Client: The target is acyl-CoA thioesterase from Bacteroidota: MDIDLSTFKFSFPIQMRWSDMDPLGHANNGIYVTYFEIARGKYMIEACPNWNWEKDMFLIASVTVDFHRELLLTAEDAKVHIRTSDIGNKSFVLDYVITSVKNGETIIHASGNTTQIMFDMKSRKTIKIPNWVRASLIDFDNVVTDVS

The starting antibody Fv, numbered sequentially along each chain, is: VH: EVQLQESGPSLVKPSQTLSLTCSVTGDSLTTGRSSWIRKFPGNKLEYMGYILSFGNTYYHPSLKSRISITRDTSKNQYYLQLNSVTTEDTATYYCARYQDDYWGQGTSVTVSS VL: DIVLTQSPATLSVTPGDSVSLSCRASQSILMLLHWYQQKSHESPRLLIKYTDELMSGIPSRFSGSGSGTDFTLSINSVETEDFGMYFCQQSIRDPRTFGGGTKLEIK

Backbone model:
């Protein structure tokens, strides 16, 4: 995956804990999914200003994580970057990049994606992405679909 | 109720730095997008840029070398700094929040020697 | 940059008339077109978001339609408080851009 961080408008700091680390002092592979989840919660509020977690929901259909470099507890300025990369009828894809800074240089530790499926809590069914959600995501990340 | 008010100088000399403040009441800068937009003589509007709730910024490419948008969440204010102004920067400057739902009154800035 | 062309530049009408204001984009902007009103000595006010979503507190005589490159703001039975400038704005791409405006004035 070629990663261009300039296409990621949103980032959120990671608050690492020693309990996140494996015996070798590296972040456990599974903890990256938790870092994605925490940042995704904030991302939805930022990208969709009328988003309300009491009313609006989605299910996670898939998660992928690619590990590039070990993340240490001592890493400085660790962040999760998120963007919307694709929007379907009921689902949308978020891309994630985890970075830190060392000697003024950005280090990429992990990347991945999740697929979200819009869900209505009252009917307990998957639903089409509401127009205002679709428009907000396109507005925020400039998700352009060329039509030819 | 969300209210925005621009403040700053009404006259700036060429080559100087224009500095404006947007004071926000009824809302917190820790949520939502904070933007600067200007209206030139002749009714042309330009979206100058914005700062997101976690500090990420976007700037219009034509302004990127000389614009800065910053904030102070403890004062609930955000700022525009435009360096090296020319007479072509003469405009009414507006601050706006969220998806541009809330606008300030606007402040007129003239750049002349 | 995406150019938005508004027409006509000026529209003179009598209160009670129904009018349509046009906004044309230089390339497809899907539904990400917004309409603002600016009266003399006031700041812009958002009327319609995302082509046809009327903002809270805006009278129902305002409506929006269109898609892709061609968009219309309609005002059924213009009232005296409706006179002023109208701007369209796109948000599909940065830099976000505005149209040149249509002045709605009393005949």
């Amino acid at each position: 995956m070629d990663i261009d961080l300039s296409t990621f408008k949103f980032s959120f700091p990671i608050q690492m804990r020693w309990s996140d680390m494996d015996p070798l002092g590296h972040a456990n592979n599974g903890i990256y999914v938790t870092y994605f989840e925490i940042a995704r919660g904030k991302y939805m509020i930022e990208a969709c200003p009328n988003w309300n977690w009491e009313k609006d929901m989605f299910l996670i259909a898939s998660v992928t994580v690619d590990f590039h470099r070990e993340l240490l507890l001592t890493a400085e300025d660790a962040k999760v970057h998120i963007r919307t990369s694709d929007i379907g009828n009921k689902s949308f894809v978020l891309d994630y990049v985890i970075t830190s800074v060392k000697n003024g240089e950005t280090i990429i530790h992990a990347s991945g994606n999740t697929t979200q499926i819009m869900f209505d809590m009252k009917s307990r069914k998957t639903i089409k992405i509401p127009n205002w959600v679709r428009a907000s995501l396109i507005d925020f990340d400039n998700v352009v679909t060329d039509v030819s | 109720e969300v209210q925005l008010q621009e403040s700053g100088p009404s006259l700036v000399k060429p080559s100087q730095t224009l500095s404006l403040t947007c004071s926000v009441t009824g809302d917190s800068l820790t949520t939502g997008r904070s933007s600067w937009i200007r209206k030139f003589p002749g009714n042309k509007l330009e979206y100058m840029g914005y700062i997101l709730s976690f500090g990420n910024t976007y700037y219009h490419p034509s302004l990127k070398s000389r614009i800065s948008i910053t904030r102070d969440t403890s004062k609930n204010q955000y700022y525009l700094q435009l360096n090296s102004v020319t007479t072509e920067d003469t405009a009414t400057y507006y601050c706006a929040r969220y998806q541009d739902d809330y606008w300030g009154q606007g402040t007129s800035v003239t750049v002349s020697s | 940059d995406i150019v938005l062309t508004q027409s006509p530049a000026t529209l003179s009408v009598t209160p009670g008339d129904s009018v349509s204001l046009s906004c044309r984009a230089s390339q497809s902007i899907l539904m990400l077109l917004h309409w603002y009103q600016q009266k003399s000595h006031e700041s812009p006010r958002l009327l319609i978001k995302y082509t046809d979503e009327l903002m809270s507190g805006i009278p129902s005589r305002f409506s929006g339609s269109g898609s892709g490159t061609d968009f219309t703001l309609s005002i059924n039975s213009v009232e005296t408080e409706d006179f002023g400038m109208y701007f369209c704005q796109q948000s599909i791409r940065d830099p976000r851009t505005f149209g040149g405006g249509t002045k709605l004035e009393i005949k």

Consultant: All structures and binding outcomes here are computed predictions, not measurements.

Client: My colleague thinks leucine in place of light Tyr50 weakens binding. Is that true?

Consultant: Yes, predicted binding is far weaker. The tyrosine rests against target Ala135, and with leucine no reliable bound arrangement emerges. A short, branched side chain probably cannot cover this helix as a flat ring does.

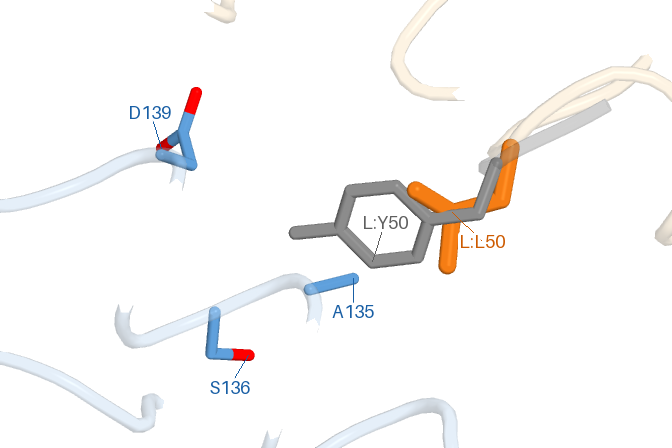
Leucine in place of light Tyr50, with the old side chain gray, the new one orange, and target Ala135, Ser136 and Asp139 blue. These views use one predicted model apiece and draw its polar contacts as dashes; a bond that most other predictions lack is treated as absent in the text.

Client: Does leucine in place of light Ile92 improve complementarity?

Consultant: No, modelled binding worsens sharply. The isoleucine's backbone hydrogen-bonds to target Asn142, whereas the variant cannot be placed with confidence. Leucine has the same backbone, so that contact alone does not explain the loss.

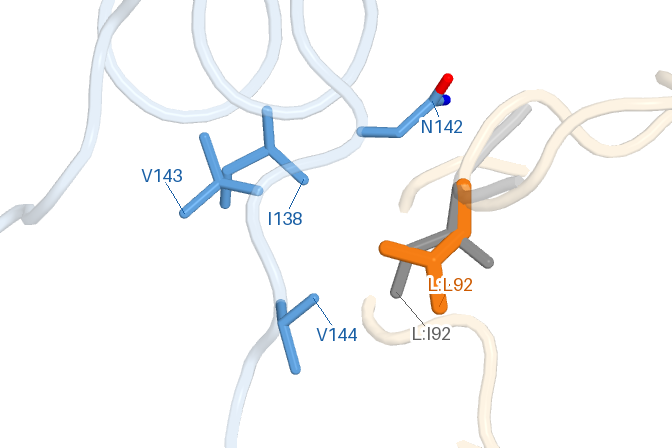
Leucine in place of light Ile92, with target Ile138, Asn142, Val143 and Val144.

Client: Tell me whether phenylalanine in place of light Leu30 affects binding.

Consultant: It seems to: predicted binding weakens. Leucine only grazes target Ile138 and Thr145. Phenylalanine settles against target Arg134 and Ile138, but light Met31 loses its contact with Arg134, so the ring may cost its neighbor more than it adds.

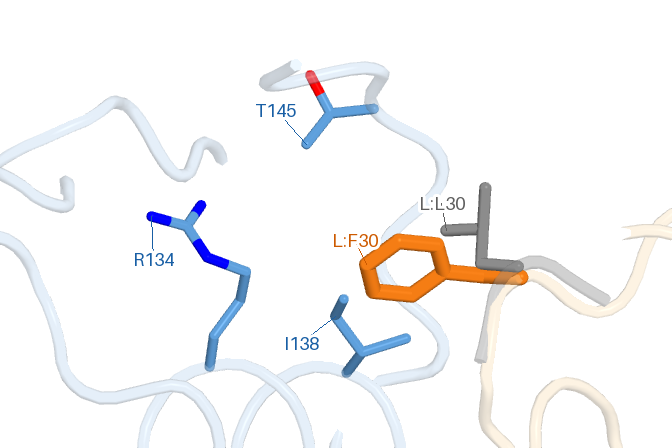
Phenylalanine in place of light Leu30, with target Arg134, Ile138 and Thr145.

Client: Is binding poorer, as my colleague suspects, with serine in place of heavy Phe54 and glutamate in place of light Arg93?

Consultant: Yes, far poorer in the prediction, with no dependable complex. Heavy Phe54 lies against target Phe10, Phe12 and Lys42, while light Arg93 merely brushes target Asn142 and Val144. Losing the aromatic packing is a plausible cause, but this trial cannot separate the mutations.

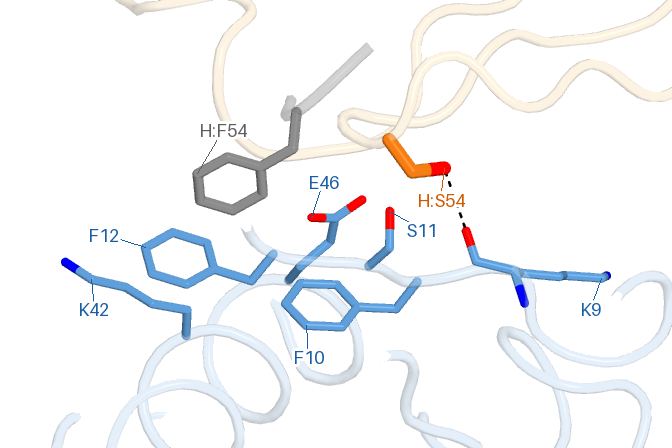
Serine in place of heavy Phe54, with target Phe10, Phe12 and Lys42.

Client: Does tryptophan in place of light Leu32 make a better fit?

Consultant: No, computed binding falls steeply. Leucine nestles against target Ile138 and Asp139, and tryptophan leaves the binding mode uncertain. Its double ring is probably too bulky for the space beside this helix.

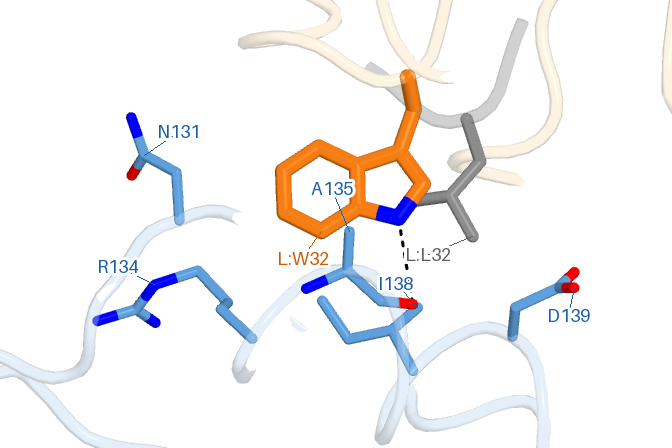
Tryptophan in place of light Leu32, with target Ala135, Ile138 and Asp139.

Client: Tell me whether tyrosine in place of heavy Phe54 makes a difference.

Consultant: It seems to: predicted binding improves, and this replaces the starting sequence as the best design so far. Tyrosine keeps the packing against target Phe10, Phe12 and Lys42. Its hydroxyl may suit the polar edge of this aromatic patch, but no new contact explains the gain.

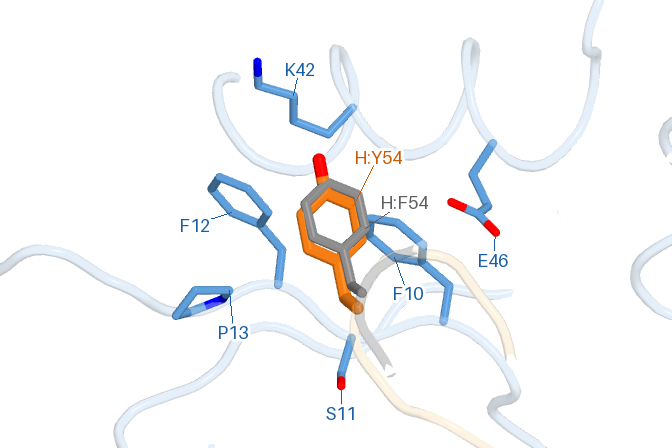
Tyrosine in place of heavy Phe54, with target Phe10, Ser11, Phe12 and Lys42.

Client: My colleague expects methionine in place of light Tyr50 to weaken that design. Do you agree?

Consultant: Yes, modelled binding is much weaker, with no clear placement on the target. In the best design so far, this tyrosine both touches target Ala135 and hydrogen-bonds to Asp139. Methionine, like leucine, lacks the ring and the hydroxyl, which suggests that hydrophobicity alone is insufficient.

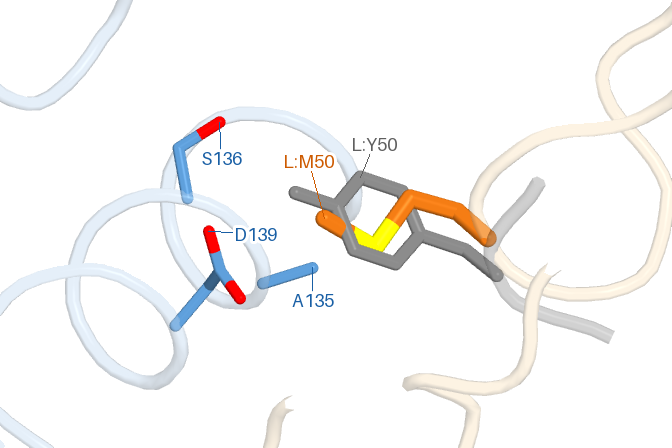
Methionine in place of light Tyr50, with target Ala135, Ser136 and Asp139.

Client: Does phenylalanine in place of heavy Asn56 improve complementarity?

Consultant: Yes, predicted binding improves, and the mutation is kept alongside heavy Tyr54. Asparagine leans on target Lys9 and hydrogen-bonds to its backbone and to Ser11. Phenylalanine keeps only the packing, perhaps covering the lysine's hydrocarbon stem better. Elsewhere, hydrogen bonds form between the heavy Gly32 backbone and target Glu46, and between heavy Gln99 and target Ser136, while heavy Tyr54 loses touch with target Lys42. The gain may partly reflect this resettling.

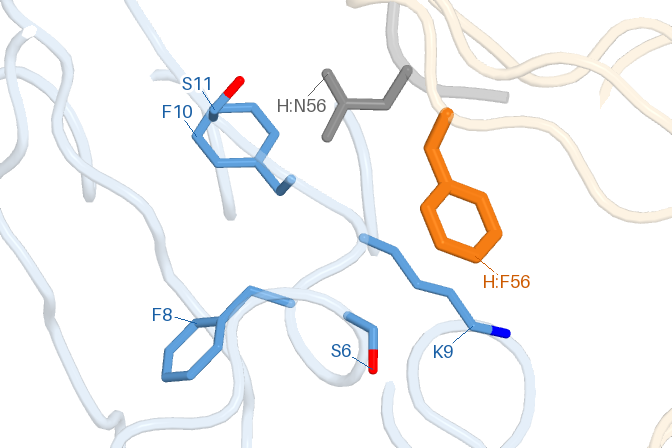
Phenylalanine in place of heavy Asn56, with target Lys9, Phe10 and Ser11.

Client: Tell me whether glutamate in place of the new heavy Phe56 affects binding.

Consultant: It appears to: computed binding weakens greatly. The ring against target Lys9 is gone, and no convincing complex forms. An acid beside a lysine looks attractive, but removing water from a carboxylate may cost more than the pairing returns.

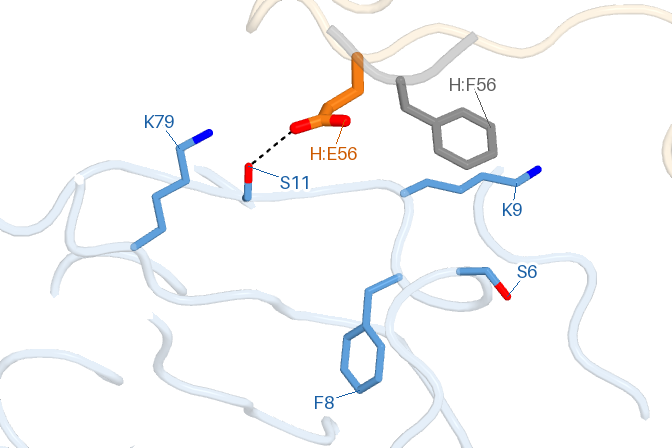
Glutamate in place of heavy Phe56, with target Lys9, Ser11 and Lys79.

Client: Would the design bind more poorly with phenylalanine in place of light Leu32, as my colleague believes?

Consultant: Yes, it is predicted to bind far more poorly. Leucine now fits against target Ala135, Ile138 and Asp139, whereas the variant's position is unresolved. Together with tryptophan, this points to a space too tight for aromatic rings.

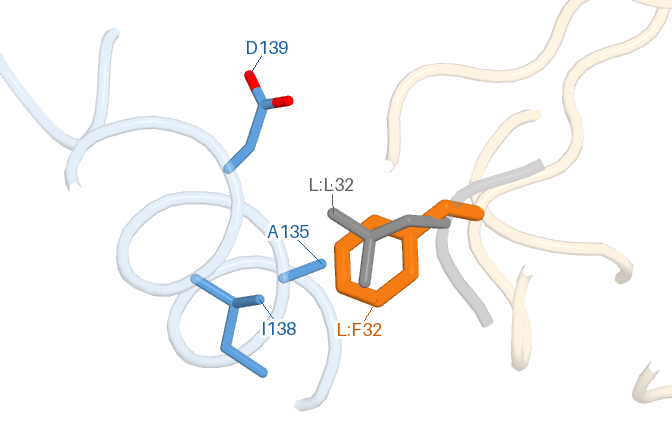
Phenylalanine in place of light Leu32, with target Ala135, Ile138 and Asp139.

Client: Do prolines in place of light Glu53 and light Ser91 improve the interface?

Consultant: Yes, modelled binding improves, and both join the best design so far. Light Glu53 only skims target Asn131 and Trp132, and its replacement makes no lasting contact. Light Pro91 trades serine's hydrogen bond to target Asp139 for packing against it. Proline restricts the backbone and might steady either loop, but neither mutation can be credited alone.

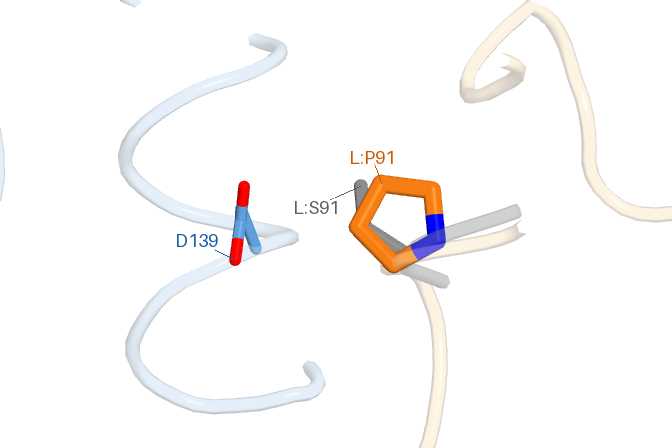
Proline in place of light Ser91, with target Asp139.

Client: Tell me whether binding changes with serine in place of heavy Arg33 and isoleucine in place of light Met31.

Consultant: It seems to: predicted binding drops heavily, leaving no trustworthy arrangement. Heavy Arg33 forms a salt bridge with target Asp139, and light Met31 lies along target Arg134 and Ala135. Serine cannot supply the charge, and branched isoleucine may fit less well than flexible methionine. Either or both could be responsible.

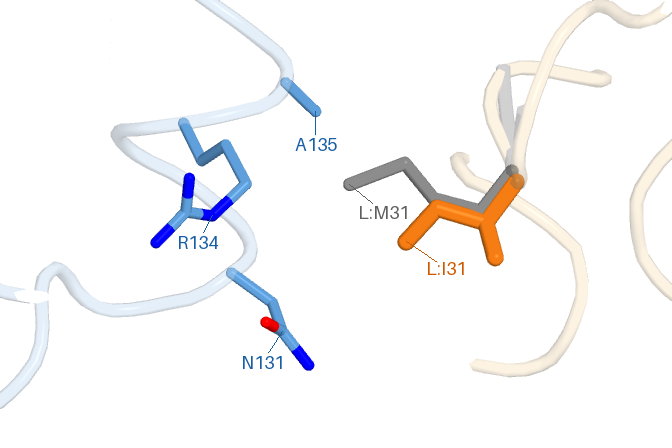
Isoleucine in place of light Met31, overlaid on the earlier design's pose, with target Asn131, Arg134 and Ala135.

Client: My colleague thinks phenylalanines in place of heavy Gly32 and heavy Tyr50 weaken binding. What is your opinion?

Consultant: The prediction agrees: binding is far weaker and the complex uncertain. The glycine's backbone hydrogen-bonds to target Glu46, and the tyrosine hydrogen-bonds to target Lys9. One mutation may crowd the loop, while the other removes a bonding hydroxyl. Their effects cannot be told apart.

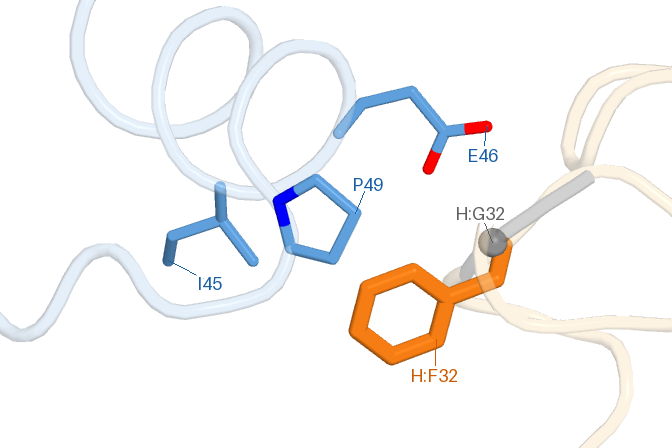
Phenylalanine in place of heavy Gly32, overlaid on the earlier design's pose, with target Ile45, Glu46 and Pro49.

Client: Does aspartate in place of heavy Phe56 improve complementarity?

Consultant: No, expected binding is much worse. The ring's packing against target Lys9 is lost, and no credible binding mode remains. As with glutamate, negative charge seems unwelcome here, perhaps partly because light Asp94 already pairs with that lysine.

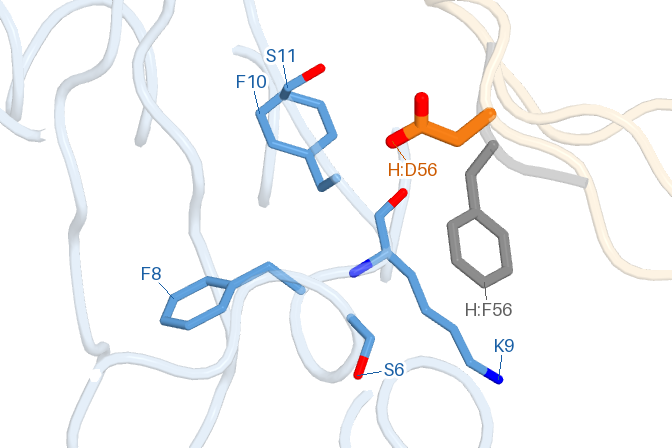
Aspartate in place of heavy Phe56, with target Lys9, Phe10 and Ser11.

Client: Which design is best overall?

Consultant: The one carrying heavy Tyr54 and Phe56 with light Pro53 and Pro91. It is predicted to bind far better than the start, through a confidently modelled interface: VH: EVQLQESGPSLVKPSQTLSLTCSVTGDSLTTGRSSWIRKFPGNKLEYMGYILSYGFTYYHPSLKSRISITRDTSKNQYYLQLNSVTTEDTATYYCARYQDDYWGQGTSVTVSS VL: DIVLTQSPATLSVTPGDSVSLSCRASQSILMLLHWYQQKSHESPRLLIKYTDPLMSGIPSRFSGSGSGTDFTLSINSVETEDFGMYFCQQPIRDPRTFGGGTKLEIK

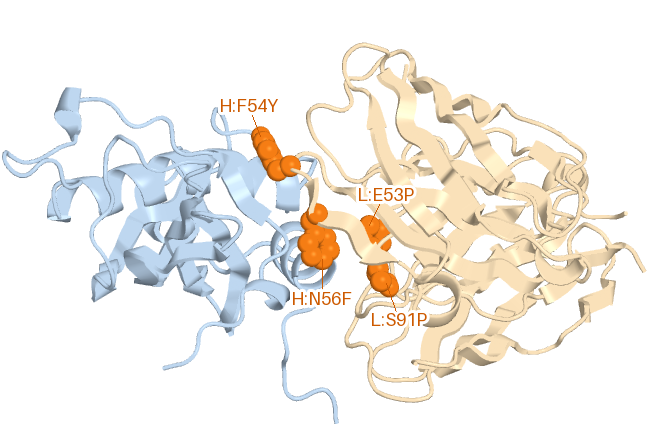
The whole final complex, with the target pale blue, the binder pale orange and the side chains that differ from the start as orange spheres.

Client: What does this target want from a binder?

Consultant: The predictions favor a binder that surrounds target Asp139 and Lys9. Asp139 takes positive charges from heavy Arg33 and light Arg96, a hydrogen bond from light Tyr50 and packing from light Pro91. Its helix suits the moderate-sized nonpolar side chains of light Met31, Leu32 and Ile92.

Target Lys9 takes an acid at light Asp94, a hydroxyl at heavy Tyr50 and nonpolar cover from heavy Leu52 and Phe56. Nearby, target Phe10 and Phe12 favor an aromatic at heavy position 54, with tyrosine ahead of phenylalanine. Heavy Gly32 and Ser53 supply hydrogen bonds to target Glu46.

The predictions argue against acids at heavy position 56, aromatic bulk at light positions 30 and 32, aliphatic replacements for light Tyr50, and even leucine in place of light Ile92.